# Fitting a minibinder to an ABC transporter ATPase

How can a small helical protein hold a surface where aromatic rings and prolines lie among charged groups and exposed backbone? It must cover the greasy parts without stranding the polar ones. That is the problem posed by this site on the ATPase subunit of an ABC-type transporter.

Target: MSAPGAVEITAVEKLFSPTSGLGETTLSLEPGSFHSLVGPSGCGKSTLLNIVAGFTSPDTGDVLLDGRPVTAPTPEVGVVFQQYALFPWLSARANVEIALQRLVPGAGLRARRRRRDLALDYLDSVRMADHADSFPAQLSGGMQQRVALARALAAEPALLLMDEPFGALDATTRRHTQELLMRVWGKRRTTVLFVTHDVDEALLLSDTVHVMSPSPGAVVDSHTVHTPRPRDSTRPDSEQTRLRGMILRTIDHSIAQ

Starting minibinder: MKLSDKEVKKKLKETMKKNKKVNDKYFKMDFKDIEGLKEDLKELREEFKVLAKSKSLSESDRIRMLLAMLRYPNYISKEDWEDFLDVLFN

Here is the predicted structure of the unmutated complex.
């Protein structure tokens, strides 16, 4: 029996101009695996995520999730983008409840109570249960990201897409939120595609790190990270040190060209 | 005039294609075109709302409509969001 979340990106390309967009990209994600994309600013990382999420169509190529084309947004794909705010007029719990419409449909009291109870469970998993009735304006950036993660997970997606989700957080908050992501992910092992400019973050979190060339970018290297989890960013092993150097050199070389 | 089940599904696909074109148009958005984005999102919401009143659309289709509008959620007012969610799920 195979777990859901197999992703096949086949010869996908999307150009907005001769120097903007995503070059031909082929990438396979195994069920339950954690993959990162790193590369120069503007290389097409967000374009790839938008295609995989079904927000836009590629010019050529296909995306399959569990053998089925992704041609529109779907609850099987959860999305955490840095610029996606929570609905500010809804509490943390209410933000998560919206995502639960898939699993617990209906307008009746029984369905609403079930969604409320499940939303609290998801908030508890990201350590936000005590803030379930708080509104986003009452929450720090790190707390808002935890609620956004809970909301994305509440649909029980086969694939979770993250675009610079921790980019606005200070170093201490980022480290704590990364640790929380790893604990939550470790329990369900959802397939993840994680975009970041931070090579250390990619090596900390991922089974595989993919390096992209400048725009229109394509994947030029892929590195498997065998370092066992949990990982400590303050004590990298020899593999992580070696991979960091290789990845940074590849990125620096691509920019110089 | 009442659209057949096949016609409703066809129009849903067409509106989803429109949504993707809107997403492409504003992906590299300039501050000067925020009003254009709001207007395009309103047109999409109105099309989805008409389709959502059809009995031939599943709950899954309605959820996909919600997800389609989440690419640019900050450019839709509280009142318009509440109206849209009410039509989709009530």
């Amino acid at each position: 029996m195979s777990a859901p979340g197999a992703v096949e990106i086949t010869a996908v390309e999307k150009l907005f101009s001769p120097t903007s967009g995503l070059g031909e990209t082929t990438l396979s994600l195994e069920p339950g695996s954690f993959h990162s994309l790193v590369g120069p600013s503007g290389c097409g990382k967000s374009t790839l995520l938008n295609i995989v999420a079904g927000f836009t169509s590629p010019d050529t190529g296909d995306v399959l999730l569990d053998g089925r084309p992704v041609t529109a947004p779907t609850p099987e794909v959860g999305v955490v983008f840095q610029q996606y705010a929570l609905f500010p007029w809804l509490s943390a719990r209410a933000n998560v409840e919206i995502a639960l419409q898939r699993l617990v449909p209906g307008a009746g009291l029984r369905a609403r109570r079930r969604r409320r109870d499940l939303a609290l469970d998801y908030l508890d998993s990201v350590r936000m249960a005590d803030h379930a009735d708080s509104f986003p304006a009452q929450l720090s950036g790190g707390m808002q990201q935890r609620v956004a993660l809970a909301r994305a997970l509440a649909a029980e997606p086969a694939l979770l897409l993250m675009d610079e989700p921790f980019g606005a957080l200070d170093a201490t908050t980022r480290r704590h939120t990364q640790e929380l992501l790893m604990r939550v992910w470790g329990k369900r092992r959802t397939t993840v595609l994680f975009v970041t400019h931070d090579v250390d973050e990619a090596l900390l979190l991922s089974d595989t790190v993919h390096v992209m060339s400048p725009s229109p970018g394509a994947v030029v290297d892929s590195h498997t990270v065998h370092t066992p989890r949990p990982r400590d960013s303050t004590r990298p092993d020899s593999e992580q040190t070696r991979l960091r150097g290789m990845i940074l050199r590849t990125i620096d070389h691509s920019i110089a060209q | 005039m009442k659209l057949s089940d096949k016609e409703v599904k066809k129009k849903l696909k067409e509106t989803m294609k429109k949504n993707k074109k809107v997403n492409d148009k504003y992906f590299k958005m300039d501050f000067k075109d925020i009003e254009g984005l709001k207007e395009d999102l309103k047109e999409l919401r109105e099309e989805f709302k008409v389709l959502a009143k059809s009995k031939s659309l599943s709950e899954s289709d309605r959820i996909r409509m919600l997800l389609a509008m989440l690419r640019y959620p900050n450019y839709i007012s509280k009142e318009d969001w509440e109206d849209f969610l009410d039509v989709l799920f009530n």

Nothing here is measured: every structure and every effect on binding comes from a model. Each mutant is made from the working design, the best so far, and replaces it only by doing better. All mutations are in the binder.

## 1. N23F

Problem: Does N23F, in helix 1, retain, exceed or fall short of the working design's binding?

Solution: It is predicted to fall far short. Binder Asn23 hydrogen-bonds to the backbone of target Phe55, which a phenyl ring cannot do. The mutant has no reliable docked structure, so we can only infer that these surroundings accommodate the swap poorly.

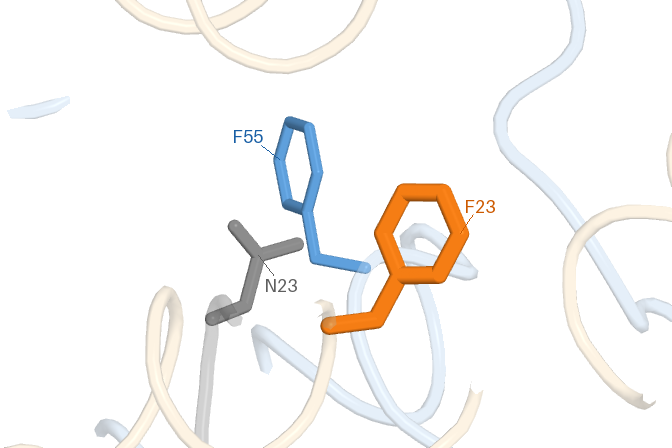
N23F is overlaid on the earlier pose near target Phe55, with the old side chain gray, the new one orange and target residues blue. The close-ups each come from a single predicted structure, whose polar contacts are dashed; the text follows the consensus of the predictions, so the two can differ.

## 2. P73V

Problem: Will the target be bound less tightly after P73V, in the loop following helix 3?

Solution: No, far more tightly, by prediction. Proline rests on target Tyr84, whereas valine lies against Ala85 and Phe87. Binder Met16, Leu66 and Leu70 also gain contacts with target Ala72, Ile98 and Arg151, respectively, though binder Leu67 loses target Pro73. Removing proline's backbone constraint may let the whole binder settle better. This becomes the working design.

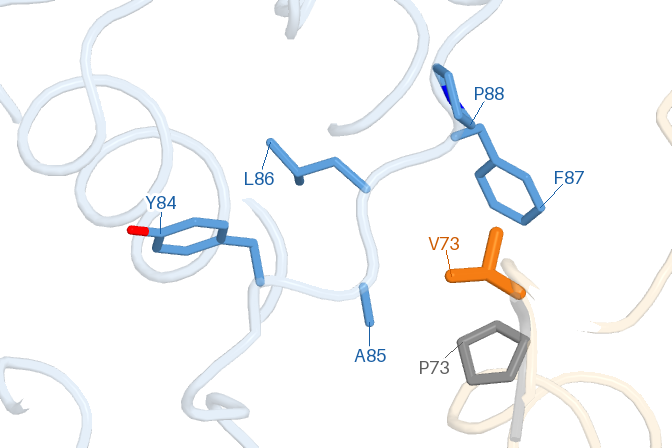
P73V is shown with target Tyr84, Ala85 and Phe87.

## 3. K28Q

Problem: Would K28Q, in helix 1, hurt the binder's grip?

Solution: No, predicted binding holds about steady. Lysine and glutamine both lean on target Phe16, suggesting that the ring needs their methylene groups more than any charge. We keep Lys28.

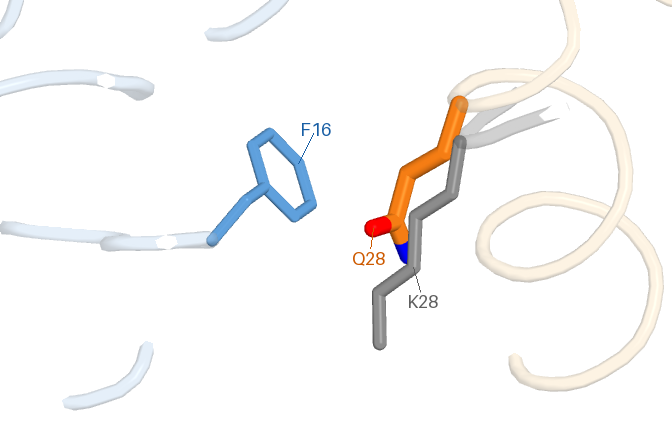
K28Q is shown beside target Phe16.

## 4. N23D, F27H, E82S

Problem: Determine how a mutant with N23D and F27H in helix 1 and E82S in helix 4 compares with the working design.

Solution: Its computed binding falls far short. Binder Asn23 now nestles against target Phe55, which aspartate hardly reaches, and binder Lys20 and Asp24 both lose target Thr56. His27 preserves the contact with target Phe16, and position 82 stays marginal. A new charge beside an aromatic patch may unseat helix 1, but no single mutation can be blamed.

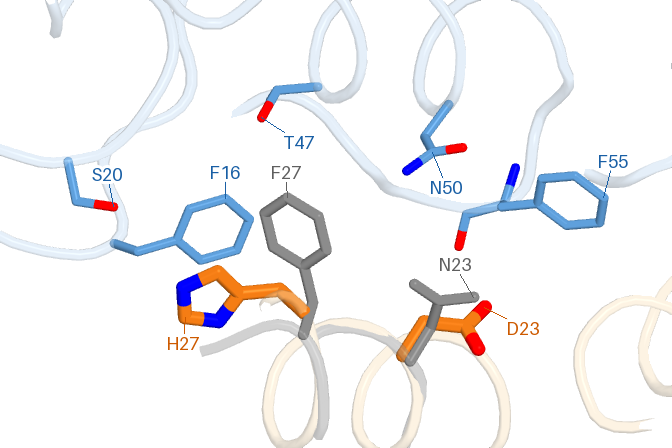
F27H and N23D are shown with target Phe16, Asn50 and Phe55.

## 5. N23F

Problem: With Val73 in place, will the target be bound less tightly after N23F?

Solution: Yes, far less tightly, the model predicts. Asparagine's contact with target Phe55 gives way to another complex that cannot be placed with confidence. The loop change alone evidently does not help helix 1 accept this ring.

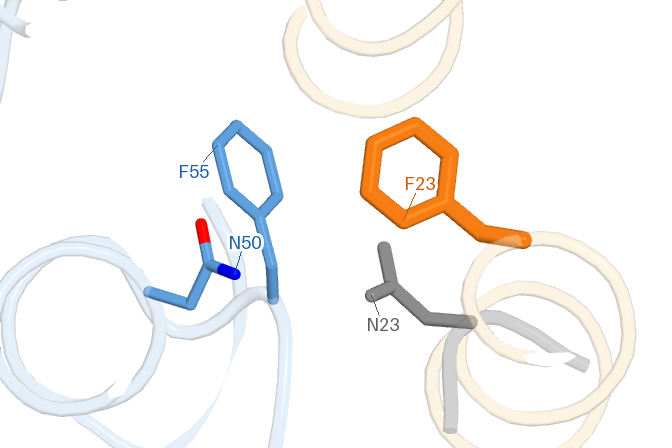
N23F is overlaid on the earlier pose near target Asn50 and Phe55.

## 6. L66F

Problem: Would L66F, in helix 3, weaken the hold on the target?

Solution: No, binding is expected to stay about level. Phenylalanine keeps leucine's contact with target Ile98 and also reaches Phe87. This hydrophobic patch seems to accept extra bulk without rewarding it, so Leu66 stays.

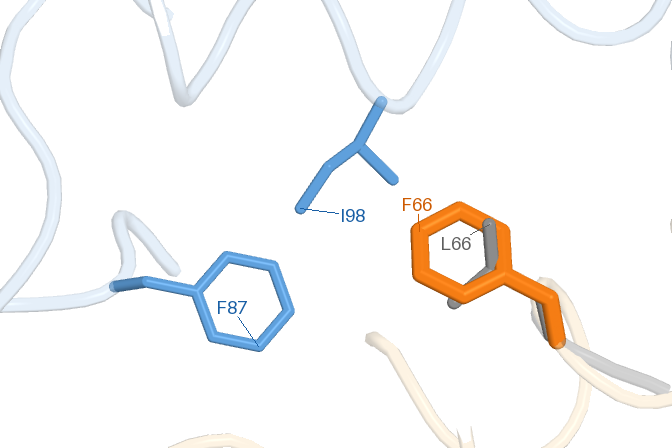
L66F is shown with target Phe87 and Ile98.

## 7. V73M, K78M, F89S

Problem: Does V73M in the loop, with K78M and F89S in helix 4, retain, exceed or fall short of the current binding?

Solution: The prediction falls far short. Met73 keeps valine's partners and adds target Leu86, and Met78 still meets target Trp89. Ser89, however, gives up phenylalanine's contact with target Gln101, while binder Glu59 and Ile63 lose target Pro105 and Gln101, respectively. Losing the ring may loosen that edge, though the methionines could contribute.

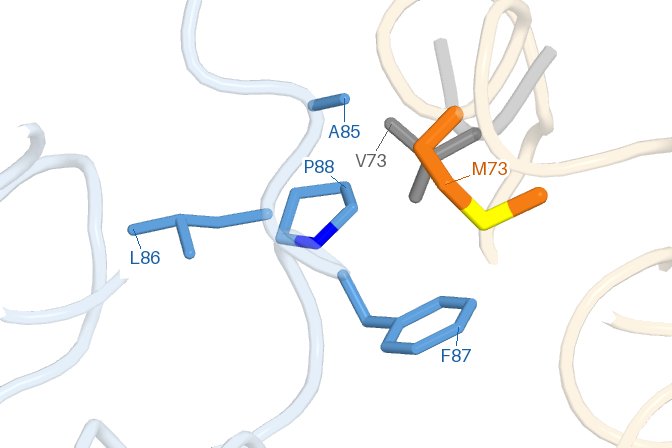
V73M is shown with target Ala85, Leu86 and Phe87.

## 8. M16I, D24Y, A68L

Problem: Will binding be less tight after M16I and D24Y in helix 1 and A68L in helix 3?

Solution: Yes, far less tight in the model, which finds no dependable pose. In the working design, Met16 touches target Ala72, Ala68 grazes target Pro73, and Asp24 forms a salt bridge with target Lys14 and a hydrogen bond to Thr56. Tyrosine cannot make that salt bridge, a plausible but unproven cause.

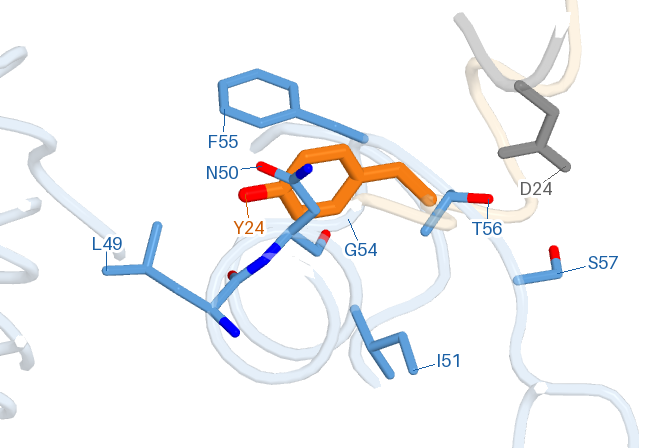
D24Y is overlaid on the earlier pose near target Phe55, Thr56 and Ser57.

## 9. D24N, E82D, F89Y

Problem: Would the conservative mutations D24N, E82D and F89Y hurt the grip?

Solution: Yes, predicted binding weakens greatly. Tyr89 still lies on target Gln101, and Asp82 remains peripheral. Asn24, nearly aspartate's shape but neutral, loses both the salt bridge to target Lys14 and the hydrogen bond to Thr56. The missing charge is the likeliest explanation, although it is not tested alone.

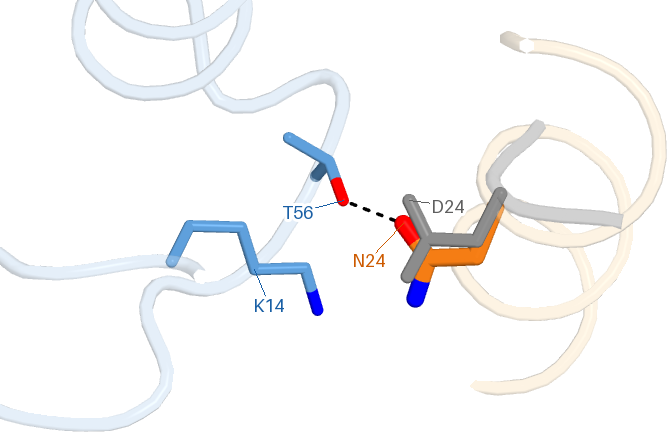
D24N is shown with target Lys14 and Thr56.

## 10. E59L

Problem: Determine whether E59L, in helix 3, retains, exceeds or falls short of the working design's binding.

Solution: It roughly retains it, by prediction. Either side chain sits against target Pro105, so the charge appears dispensable. Nearby, binder Leu67 gains target Pro73 while Leu66 loses target Ile98. Glu59 remains.

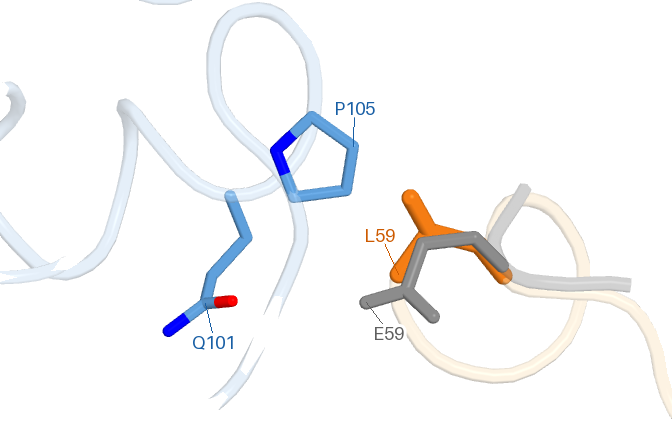
E59L is shown with target Gln101 and Pro105.

## 11. R64M

Problem: Will the target be held less tightly after R64M, in helix 3?

Solution: No, about equally tightly in the model. Arginine only skims target Pro73, Thr74 and Pro75, while methionine settles onto Ala72 and Pro73. Binder Met16 meanwhile loses Ala72, so the gains may be offset. We keep Arg64.

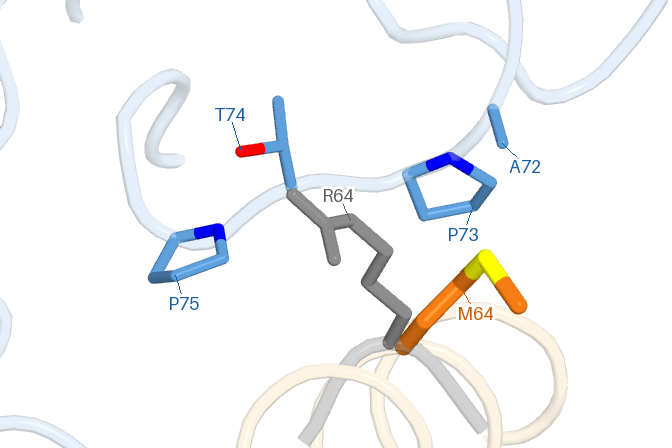
R64M is shown along target Ala72 to Pro75.

## 12. F27P, L66V, E82D

Problem: Would F27P, L66V and E82D together hurt the binder's grip?

Solution: Yes, they are predicted to weaken it. Binder positions 27 and 28 both lose target Phe16, and the shorter Val66 no longer holds target Ile98. Asp82 stays at the margin. Proline may also distort helix 1, but we cannot apportion the damage.

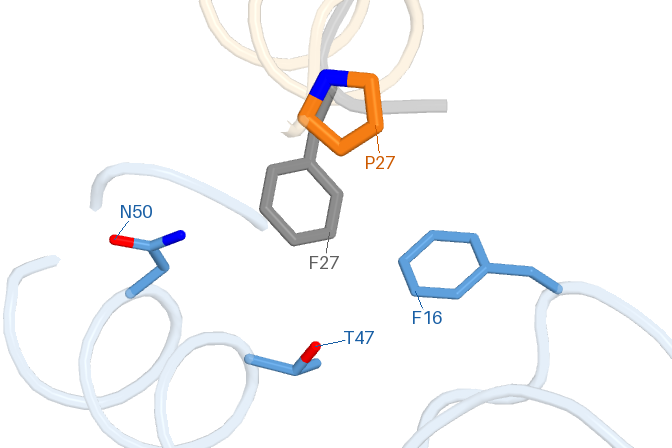
F27P is shown with target Phe16, Thr47 and Asn50.

## 13. D24P, S60T, E82R

Problem: How does binding with D24P, S60T and E82R compare with the working design's?

Solution: It is computed to fall far short, with no trustworthy pose. Binder Ser60 and Glu82 only brush target Pro75 and Trp89, respectively. Suspicion therefore falls on Pro24, which removes the charge that pairs with target Lys14 and probably strains the helix.

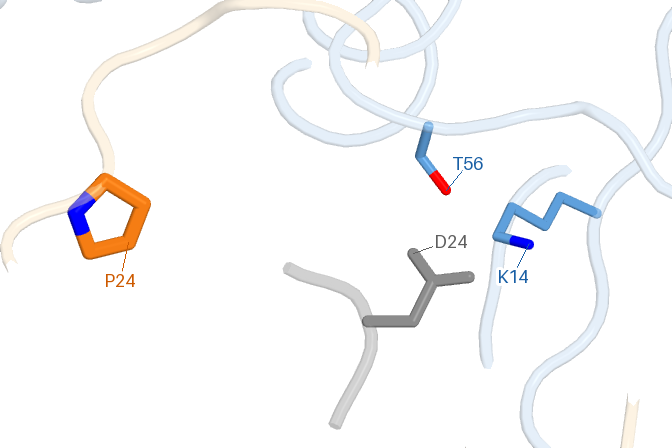
D24P is overlaid on the earlier pose near target Lys14 and Thr56.

## 14. K20Q, N23F, S60D

Problem: Will the target be bound less tightly after K20Q and N23F in helix 1 and S60D in helix 3?

Solution: No, more tightly, the model predicts. Gln20 gives up lysine's hydrogen bond to target Ser57, keeps the one to the Thr71 backbone, adds another to the Gly54 backbone, and lies against Phe55 and Thr56. Phe23 moves from asparagine's partner, target Phe55, to Asn50 and Thr56. Asp60 sits near target Glu76, a pairing of like charges that seems unlikely to help.

Why does a ring that fails twice alone fit here? Perhaps Gln20 seats helix 1 in a way that makes room, but neither companion mutation is tested separately. All three enter the working design.

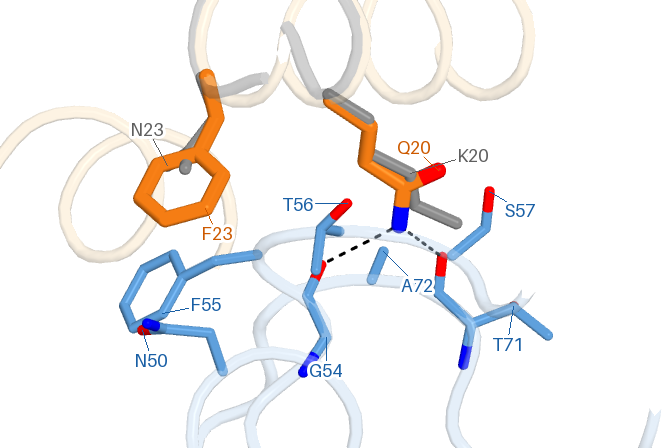
K20Q and N23F are shown with target Asn50, Gly54, Phe55, Thr56 and Thr71.

## 15. F27L, A68Y, R71Y

Problem: Would F27L in helix 1, A68Y in helix 3 and R71Y in the loop hurt the grip?

Solution: Yes, predicted binding weakens sharply. Tyr68 reaches much further than alanine, hydrogen-bonding to the target's Gly54 backbone and touching Phe55, Ala72 and Pro73. But Tyr71, while still against target Phe55 and Phe81, loses arginine's hydrogen bond to Asn50, and Leu27 scarcely reaches target Phe16. These losses may outweigh the new contacts, or Tyr68 may itself crowd the site.

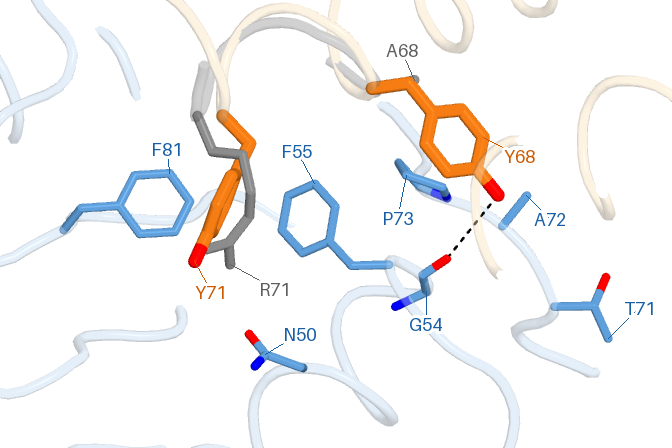
R71Y and A68Y are shown with target Asn50, Gly54, Phe55 and Phe81.

## 16. E82I

Problem: Determine whether E82I, in helix 4, retains, exceeds or falls short of the working design's binding.

Solution: It is expected to retain about the same binding. Neither side chain does more than graze target Trp89, so added hydrophobicity probably has little to act on. Glu82 stays.

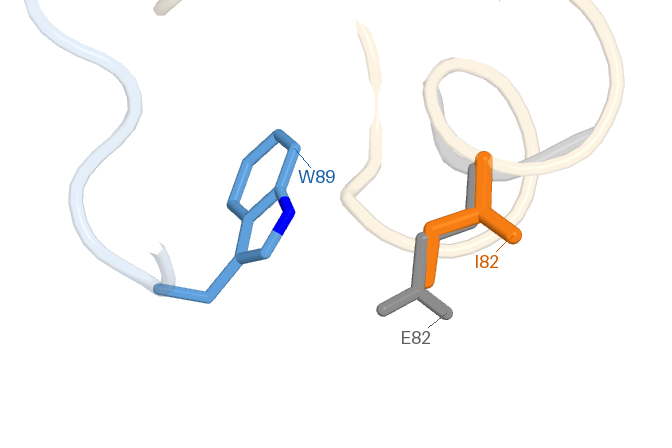
E82I is shown near target Trp89.

## What this target wants

The best design is mutant 14, carrying K20Q, N23F, S60D and P73V. Its modelled interface is confident, and it is predicted to bind far better than the starting design.

Final sequence: MKLSDKEVKKKLKETMKKNQKVFDKYFKMDFKDIEGLKEDLKELREEFKVLAKSKSLSEDDRIRMLLAMLRYVNYISKEDWEDFLDVLFN

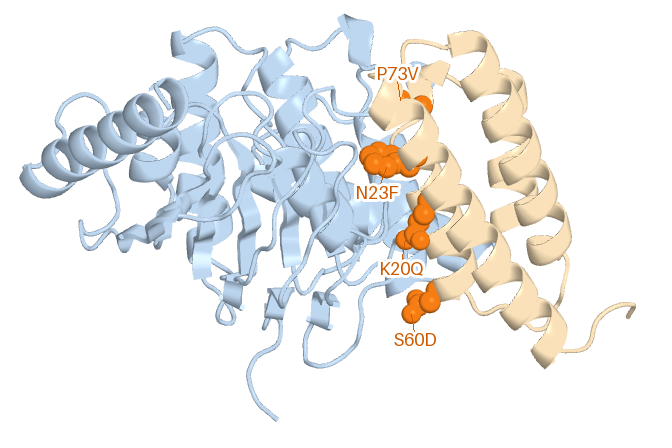
The final complex shows the target in pale blue, the binder in pale orange and side chains changed from the start as orange spheres.

On helix 1, the predictions favor an acid at position 24, facing target Lys14 and Thr56, and a ring at 27 against target Phe16. They favor Phe23 only in the company of Gln20, which bonds to the target backbone, and Asp60.

In the following helices and loop, they favor valine over proline at 73, against target Ala85 and Phe87, and leucine or phenylalanine at 66, against target Ile98. Arg71 bonding to target Asn50 and an aromatic residue at 89 beside target Gln101 look worth keeping, though both are changed only in combinations. Binder Ile63, Leu67, Leu70 and Trp81 supply further hydrophobic packing but are never varied.

Positions 28, 59, 64 and 82 tolerate their single substitutions without predicted gain. The predictions argue against removing the charge at 24, adding one at 23, putting proline in helix 1, or shrinking the side chains at 27, 66 and 89, although each warning rests on mutants with several changes.